Binder mutations against a bacterial pyruvate/ketoisovalerate oxidoreductase catalytic domain-containing protein

Target sequence: MPDKSYTNIVITGVGGQGNVLASQMVALTAAECGFRVTVGETFGASQRGGSVMSHVRLFRHEALGPLIPKGSADIVMGFEPLETLRILKEYGNPGTAVIMNTRPVYPLGVLIGETSYPSLDAVVEVVRRMSRELQTVEATQLAMEAGNAVAANMVMVGALAGSGLLPVAEGDYRRVIAGQFRGEVLDLNLKAFQLGVAAVRPMSIGLVV

Starting minibinder: MELLKTYNFPGDITVKGFITKNEETGKRIFVLEINGNKIPDSQVAAIVKAIGDLLAEFVKRLEAEEKKEEAKQ

Predicted complex (target, then binder):
Amino acid sequence: MPDKSYTNIVITGVGGQGNVLASQMVALTAAECGFRVTVGETFGASQRGGSVMSHVRLFRHEALGPLIPKGSADIVMGFEPLETLRILKEYGNPGTAVIMNTRPVYPLGVLIGETSYPSLDAVVEVVRRMSRELQTVEATQLAMEAGNAVAANMVMVGALAGSGLLPVAEGDYRRVIAGQFRGEVLDLNLKAFQLGVAAVRPMSIGLVV
Amino acid sequence: MELLKTYNFPGDITVKGFITKNEETGKRIFVLEINGNKIPDSQVAAIVKAIGDLLAEFVKRLEAEEKKEEAKQ
């Protein structure tokens, strides 16, 4: 197999979960560390309440295309369990590492009884079977402990940092966060980030199969 | 891909925004490209602002396309 010179990260969830901020933080921090980065954001008509997905590609040499090919995700960071499973099915492979927030966001059809949402345990089991490794994070609860549930995205960025999946140090993320926010908003995001780092164990680095 | 705008920062740091299309769905996609050897902490806020301005330009383009589609009805 030729040596792989890039890392493909898919960040997914539903609209309003801060997907774009998370992808920006990962991308900008990696760029600060010397990676070249492309981000593909799908904003379409479904930005709020619908499926969202960011393609983040890190590389050091000439870029491949800006969008991640199907089946080629190295990492999936999922803010919503069912969307994580859907994305893993399309973009994942057995070598994919997954970090997943555990709080479902129920679509209208589920809320009014027209359809059902699978149990969290069932989603977790399927994601685990379809990936190299899964770590779940109670990111919404940790964000509330940091001060506000809106910071769940920063908890997830912290979990990515703590996983060791990228050669991007925790301190590099902290510097980027400190450059973007001030005052109480900075304090919230730094605390949320740290809680995310603490919520995971280092994940195995594996070969893509 | 269609270039929306390039922002240049000291130290050969560039931030580019593009618009492209998913060939299977026809939906528009925003693409962000950041190049640079190392981004100084002092420039992070300005770069984030540039990214936001690129996203706003992309949204304006989508809204203009939606208006044209509605007018055809």

All structures and binding effects described here are predicted by computer, and none is measured in a laboratory.

1. Binder Ile34, on strand 3, rests against target Ala27 and Ala31 and shares a backbone hydrogen bond with Val37. Does I34V compromise recognition of the target? Prediction: Yes, recognition is compromised. The variant cannot be placed reliably on the target, so its contacts are unknown. Valine, one carbon smaller, may fill the space beside the two alanines less well. The starting design remains the parent sequence, the best so far and the basis for the next comparison.

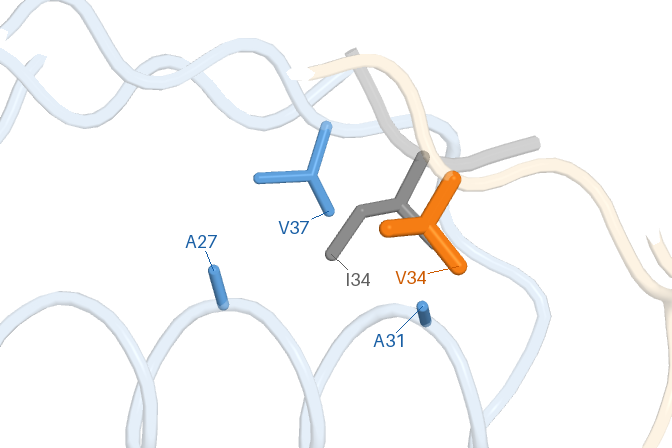
I34V, with the old side chain in gray, the new one in orange, and target Ala27, Ala31 and Val37 in blue. Each close-up shows one of several predicted models, with close polar atoms joined by dashes; the description keeps to bonds found in a majority of the models.

2. Binder Leu32, on the same strand, meets target Val39 through packing and a backbone hydrogen bond. Would you expect L32Y to help this binder engage the target? Prediction: Yes, it should help greatly. Tyr32 keeps both interactions, while binder Ile34 gains target Leu28 and binder Ile51 loses target Gln24. These shifts hardly explain so large a gain, though the aromatic ring may cover the surface more fully. L32Y joins the parent sequence.

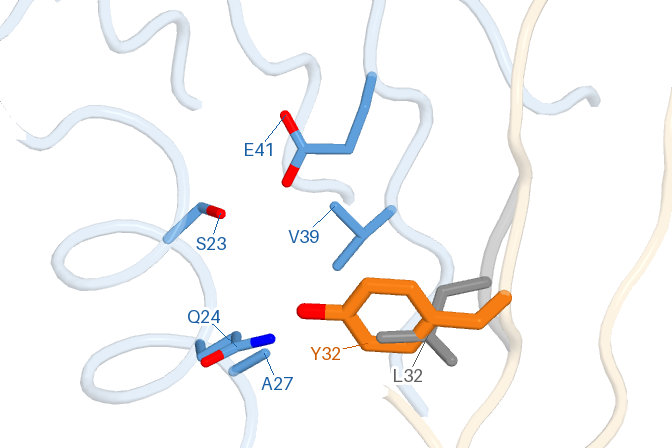
L32Y beside target Ser23, Gln24, Ala27, Val39 and Glu41.

3. Binder Tyr32 now lies against target Val39 and pairs with its backbone. In which direction does Y32T push binding? Prediction: Downward. Thr32 keeps the hydrogen bond but loses the packing, probably because it is too short. Binder Ile34 also loses target Ala27, and a new backbone bond from binder Lys38 to target Glu32 apparently fails to compensate. Tyr32 stays.

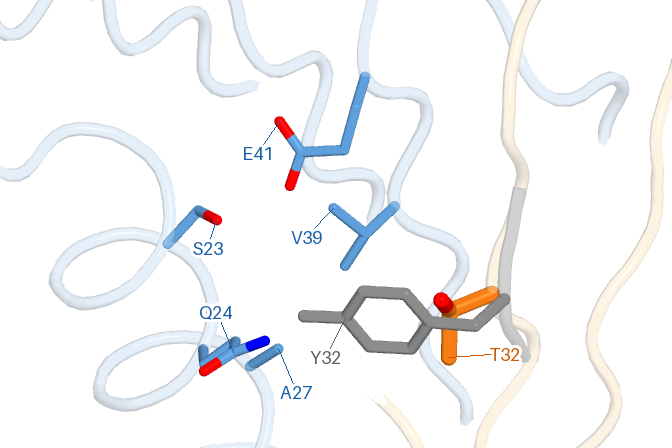
Y32T with target Ser23, Gln24, Ala27, Val39 and Glu41.

4. On binder strand 3, Ile29 touches target Gly40 and Leu67, Val31 touches Pro66, and Tyr32 touches Val39. Binder Asp41, on helix 1, forms a salt bridge with target Arg175 near the like-charged Glu32. Do I29P, V31R, Y32L and D41E together compromise recognition? Prediction: Yes, severely. No reliable bound arrangement emerges. Proline may distort the strand and the lost tyrosine probably matters, but this round cannot separate the causes. None of the mutations is kept.

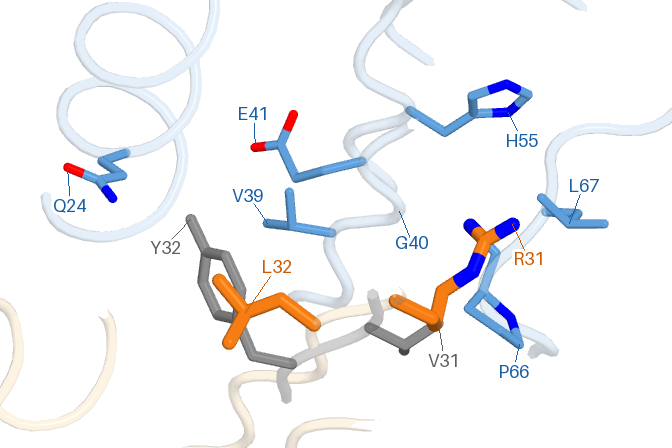
Y32L and V31R near target Val39, Gly40, Glu41, Pro66 and Leu67.

5. Binder Ile29 contacts target Gly40 and Leu67, Tyr32 contacts Val39, and Ile34 contacts Ala27, Leu28, Ala31 and Val37. On helix 1, binder Val48 meets target Gln180. Would you expect I29M, Y32L, I34G and V48Y to help engagement? Prediction: No, they should hinder it greatly. The binder's placement becomes uncertain. Glycine removes a hydrophobic side chain and Tyr48 might crowd the interface, although neither is tested alone. The parent sequence is unchanged.

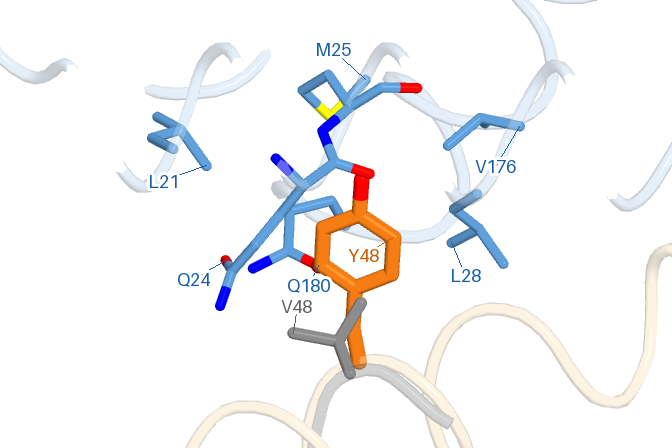
V48Y among target Leu21, Gln24, Met25, Leu28, Val176 and Gln180.

6. Binder Glu33, on strand 3, leans on target Thr38. In which direction does E33P push binding? Prediction: Nowhere; it stays about level. Pro33 only grazes target Val37 and Thr38. Elsewhere the binder gains contacts with target Leu67, Thr42 and Gly179 and loses others with Pro66, Arg36 and Ala31. Proline usually suits strands poorly, but here the gains and losses may cancel. Glu33 is retained.

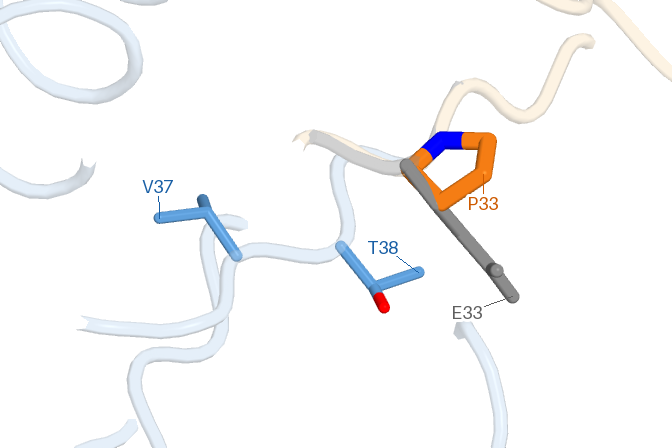
E33P next to target Val37 and Thr38.

7. Binder Val44, on helix 1, sits against target Val176 and Gly179. Does V44W compromise recognition? Prediction: Yes, recognition suffers. Trp44 touches target Leu28, Glu32 and Val176, but binder Ile34 and Ile47 both lose Leu28, and binder Asp41 loses its packing with target Arg175. The bulky ring seems to displace its neighbors. Val44 stays.

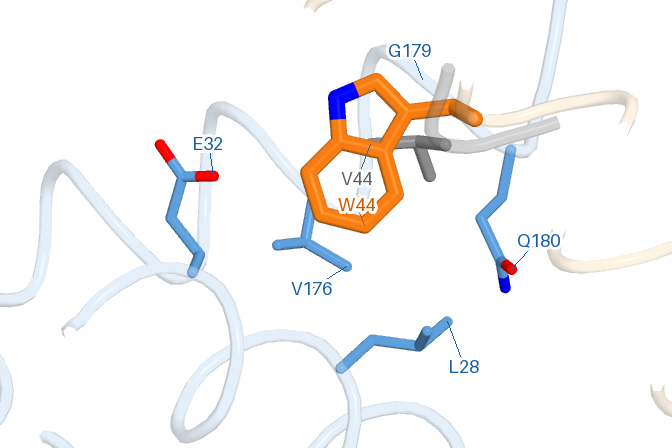
V44W with target Leu28, Glu32, Val176, Gly179 and Gln180.

8. Binder Gly52, on helix 1, makes no lasting contact with the target. Would you expect G52N to help engagement? Prediction: Yes, it should help. Asn52 forms a hydrogen bond with target Gln24. Its amide can both donate and accept such bonds, and this added link is the likely source of the gain. G52N joins the parent sequence.

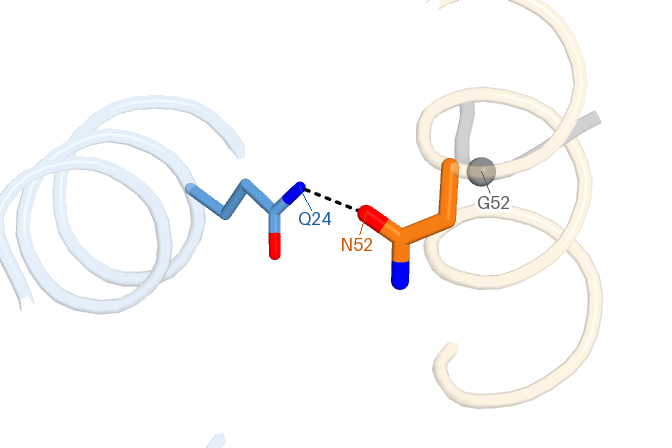
G52N and target Gln24.

9. Binder Glu24, in a loop, forms a salt bridge with target Lys70 near the like-charged Glu90. Binder Tyr32 meets target Val39, Ile34 meets Ala27, Ala31 and Val37, and Glu66 on helix 1 touches target Ala45 and hydrogen-bonds to Ser46. In which direction do E24D, Y32L, I34L and E66D push binding? Prediction: Sharply downward. Both leucines keep the old contacts, and Leu34 adds target Leu28. However, Asp24 scarcely reaches Lys70, and Asp66 has no stable partner. The shorter acids and the missing ring could all contribute. The set is dropped.

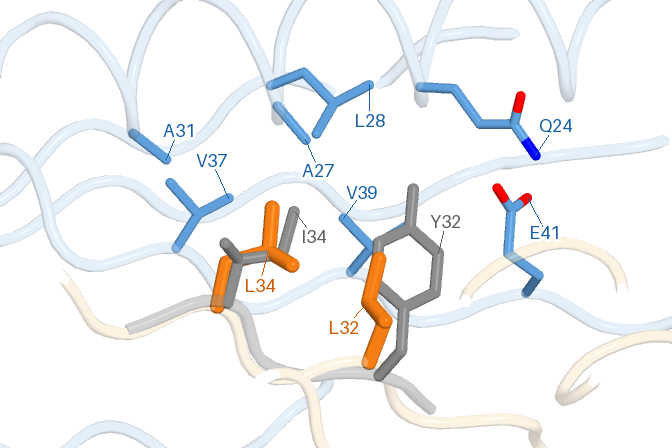
I34L and Y32L near target Ala27, Leu28, Ala31, Val37 and Val39.

10. Binder Lys60, on helix 1, has no persistent target contact. Does K60S compromise recognition? Prediction: No, recognition is essentially unaffected. Ser60 has no partner either, suggesting that this position lies outside the interface. Binder Glu24 is no longer close to target Glu90, with no evident benefit. Lys60 is retained.

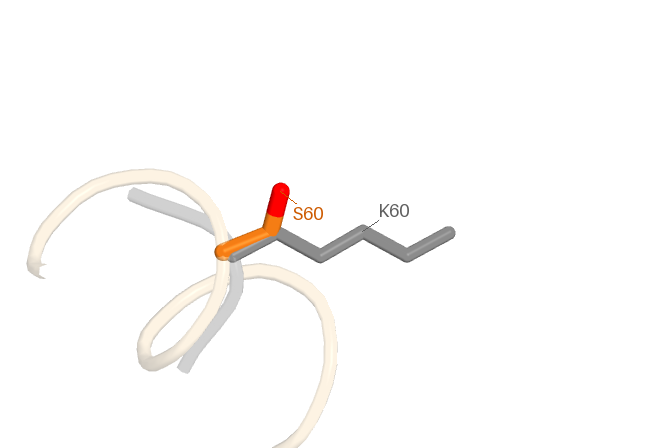
K60S, with no target residue near enough to draw.

11. Binder Asp41 touches target Arg175 and lies near the negative charge of target Glu32. Would you expect D41Y to help engagement? Prediction: No, engagement seems unaffected. Tyr41 settles against target Ala178 and Gly179 and hydrogen-bonds to the Ala178 backbone. These contacts and the relief of repulsion may simply offset the loss of Arg175. The mutation is not kept.

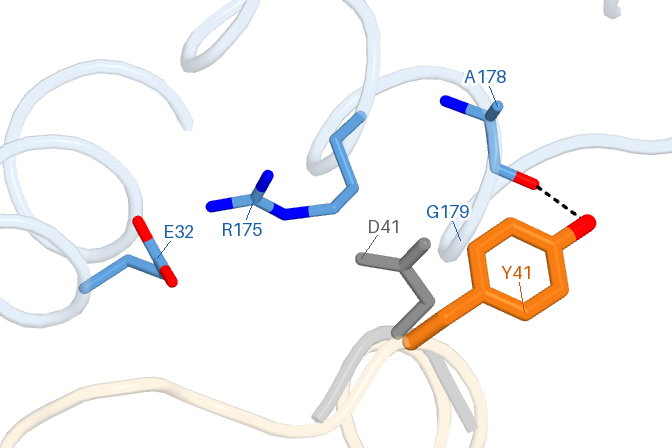
D41Y beside target Glu32, Arg175, Ala178 and Gly179.

12. Binder Ile29 touches target Gly40, Thr42 and Leu67, Val31 touches Pro66, and Tyr32 touches Val39, while Leu54 on helix 1 has no regular partner. In which direction do I29Y, V31R, Y32L and L54A push binding? Prediction: Steeply downward. The mutated strand positions keep their partners, Tyr29 adds target Pro66, and Ala54 stays out of contact. Binder Asn22 gains target Leu67, while binder Met1 and Glu33 lose Pro66 and Thr38, respectively. These shifts offer no clear explanation, but round 2 points toward the missing Tyr32. The parent sequence stands.

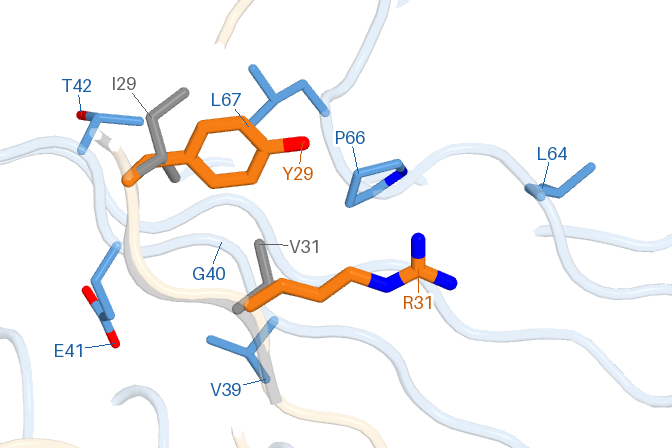
I29Y and V31R near target Gly40, Thr42, Pro66 and Leu67.

13. Binder Val44 now contacts target Val176, Gly179 and Gln180. Does V44I compromise recognition? Prediction: No, recognition is about the same. Ile44 keeps the same partners, so the site appears to have room for an extra carbon, though not for tryptophan's bulk. Val44 is retained.

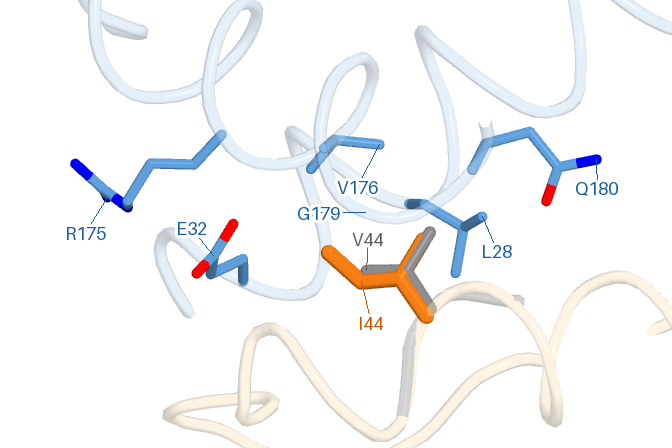
V44I among target Leu28, Val176, Gly179 and Gln180.

14. Binder Leu55, on helix 1, rests on target Phe43. Would you expect L55M to help engagement? Prediction: No, engagement seems unchanged. Met55 keeps Phe43 and reaches target Val20, while binder Val44 loses target Val176. The two similarly sized hydrophobic side chains appear to serve equally well. Leu55 stays.

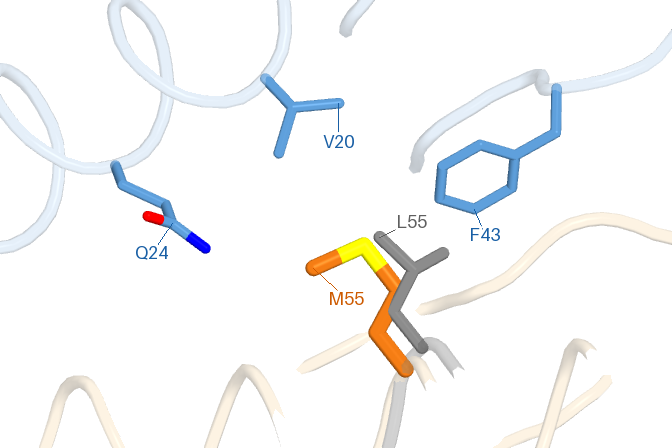
L55M with target Val20, Gln24 and Phe43.

15. Binder Tyr32 still has its packing and backbone bond with target Val39. In which direction does Y32L alone push binding? Prediction: Far downward. Leu32 preserves both interactions, so the contacts do not account for the drop; the ring's shape or area may matter. This mutation could by itself explain much of the loss in rounds 4, 5, 9 and 12, leaving their other mutations unjudged. Tyr32 is kept.

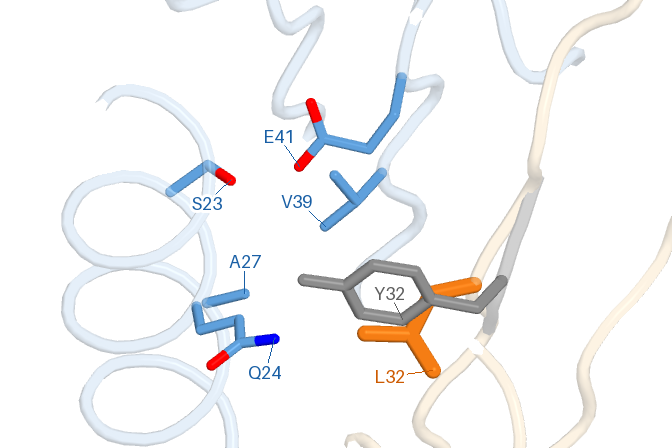
Y32L beside target Ser23, Gln24, Ala27, Val39 and Glu41.

16. Binder Asn35, on strand 3, hydrogen-bonds to target Arg36, and the binder's loop residue Gly36 brushes target Ala31. On helix 1, binder Asp41 touches target Arg175 near Glu32, and binder Ala45 grazes target Gly179 and Gln180. Do N35E, G36A, D41E and A45R compromise recognition? Prediction: No, recognition improves. Binder Glu35 loses the hydrogen bond, and Ala36 only skims target Ala31 and Gly34. Binder Glu41 shifts to target Ala178 and Gly179, Arg45 lies against target Gln180 and the like-charged Arg182, and binder Ile39 gains target Leu28. Broader packing and less repulsion from Glu32 may explain the gain, but no single mutation can be credited. All four are kept.

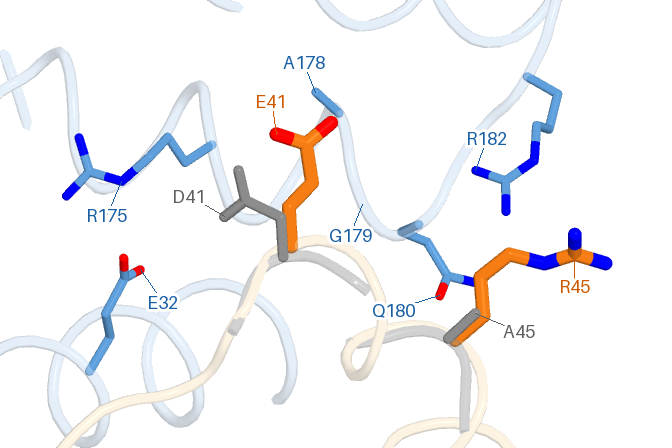
D41E and A45R with target Glu32, Arg175, Ala178, Gly179, Gln180 and Arg182.

The best design carries L32Y, N35E, G36A, D41E, A45R and G52N. Its interface is modelled with confidence, and it is predicted to bind far better than the start.

Final sequence: MELLKTYNFPGDITVKGFITKNEETGKRIFVYEIEANKIPESQVRAIVKAINDLLAEFVKRLEAEEKKEEAKQ

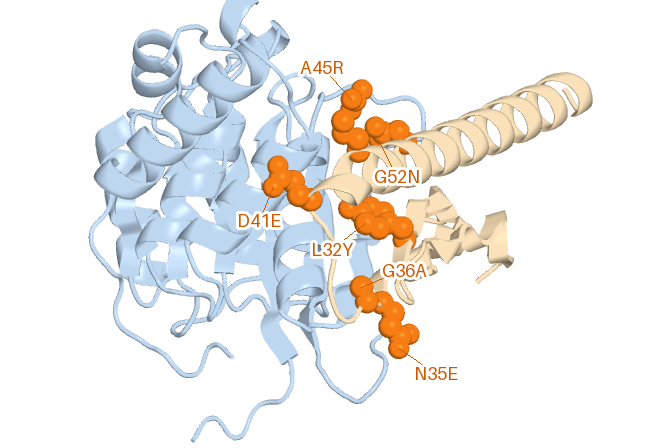
The final complex, with the target in pale blue, the binder in pale orange, and side chains that differ from the start as orange spheres.

The predictions favor a binder strand whose positions 30, 32 and 34 pair with the backbone of target Glu41, Val39 and Val37. The clearest preference is tyrosine at binder position 32, over both leucine and threonine. At position 34, isoleucine fares better than valine against the hydrophobic patch of target Ala27, Leu28 and Ala31. Binder Ile29 and Val31 cover target Leu67 and Pro66, and binder Glu24 pairs with target Lys70, though none is varied alone.

Along the binder helix, the predictions favor valine or isoleucine at 44, asparagine at 52 to bond with target Gln24, and leucine or methionine at 55 against target Phe43. Binder Glu41 and Arg45 are supported only as a group with Glu35 and Ala36. The changes to avoid are replacing the ring at 32 with a smaller side chain, trimming position 34, and putting tryptophan's bulk at 44.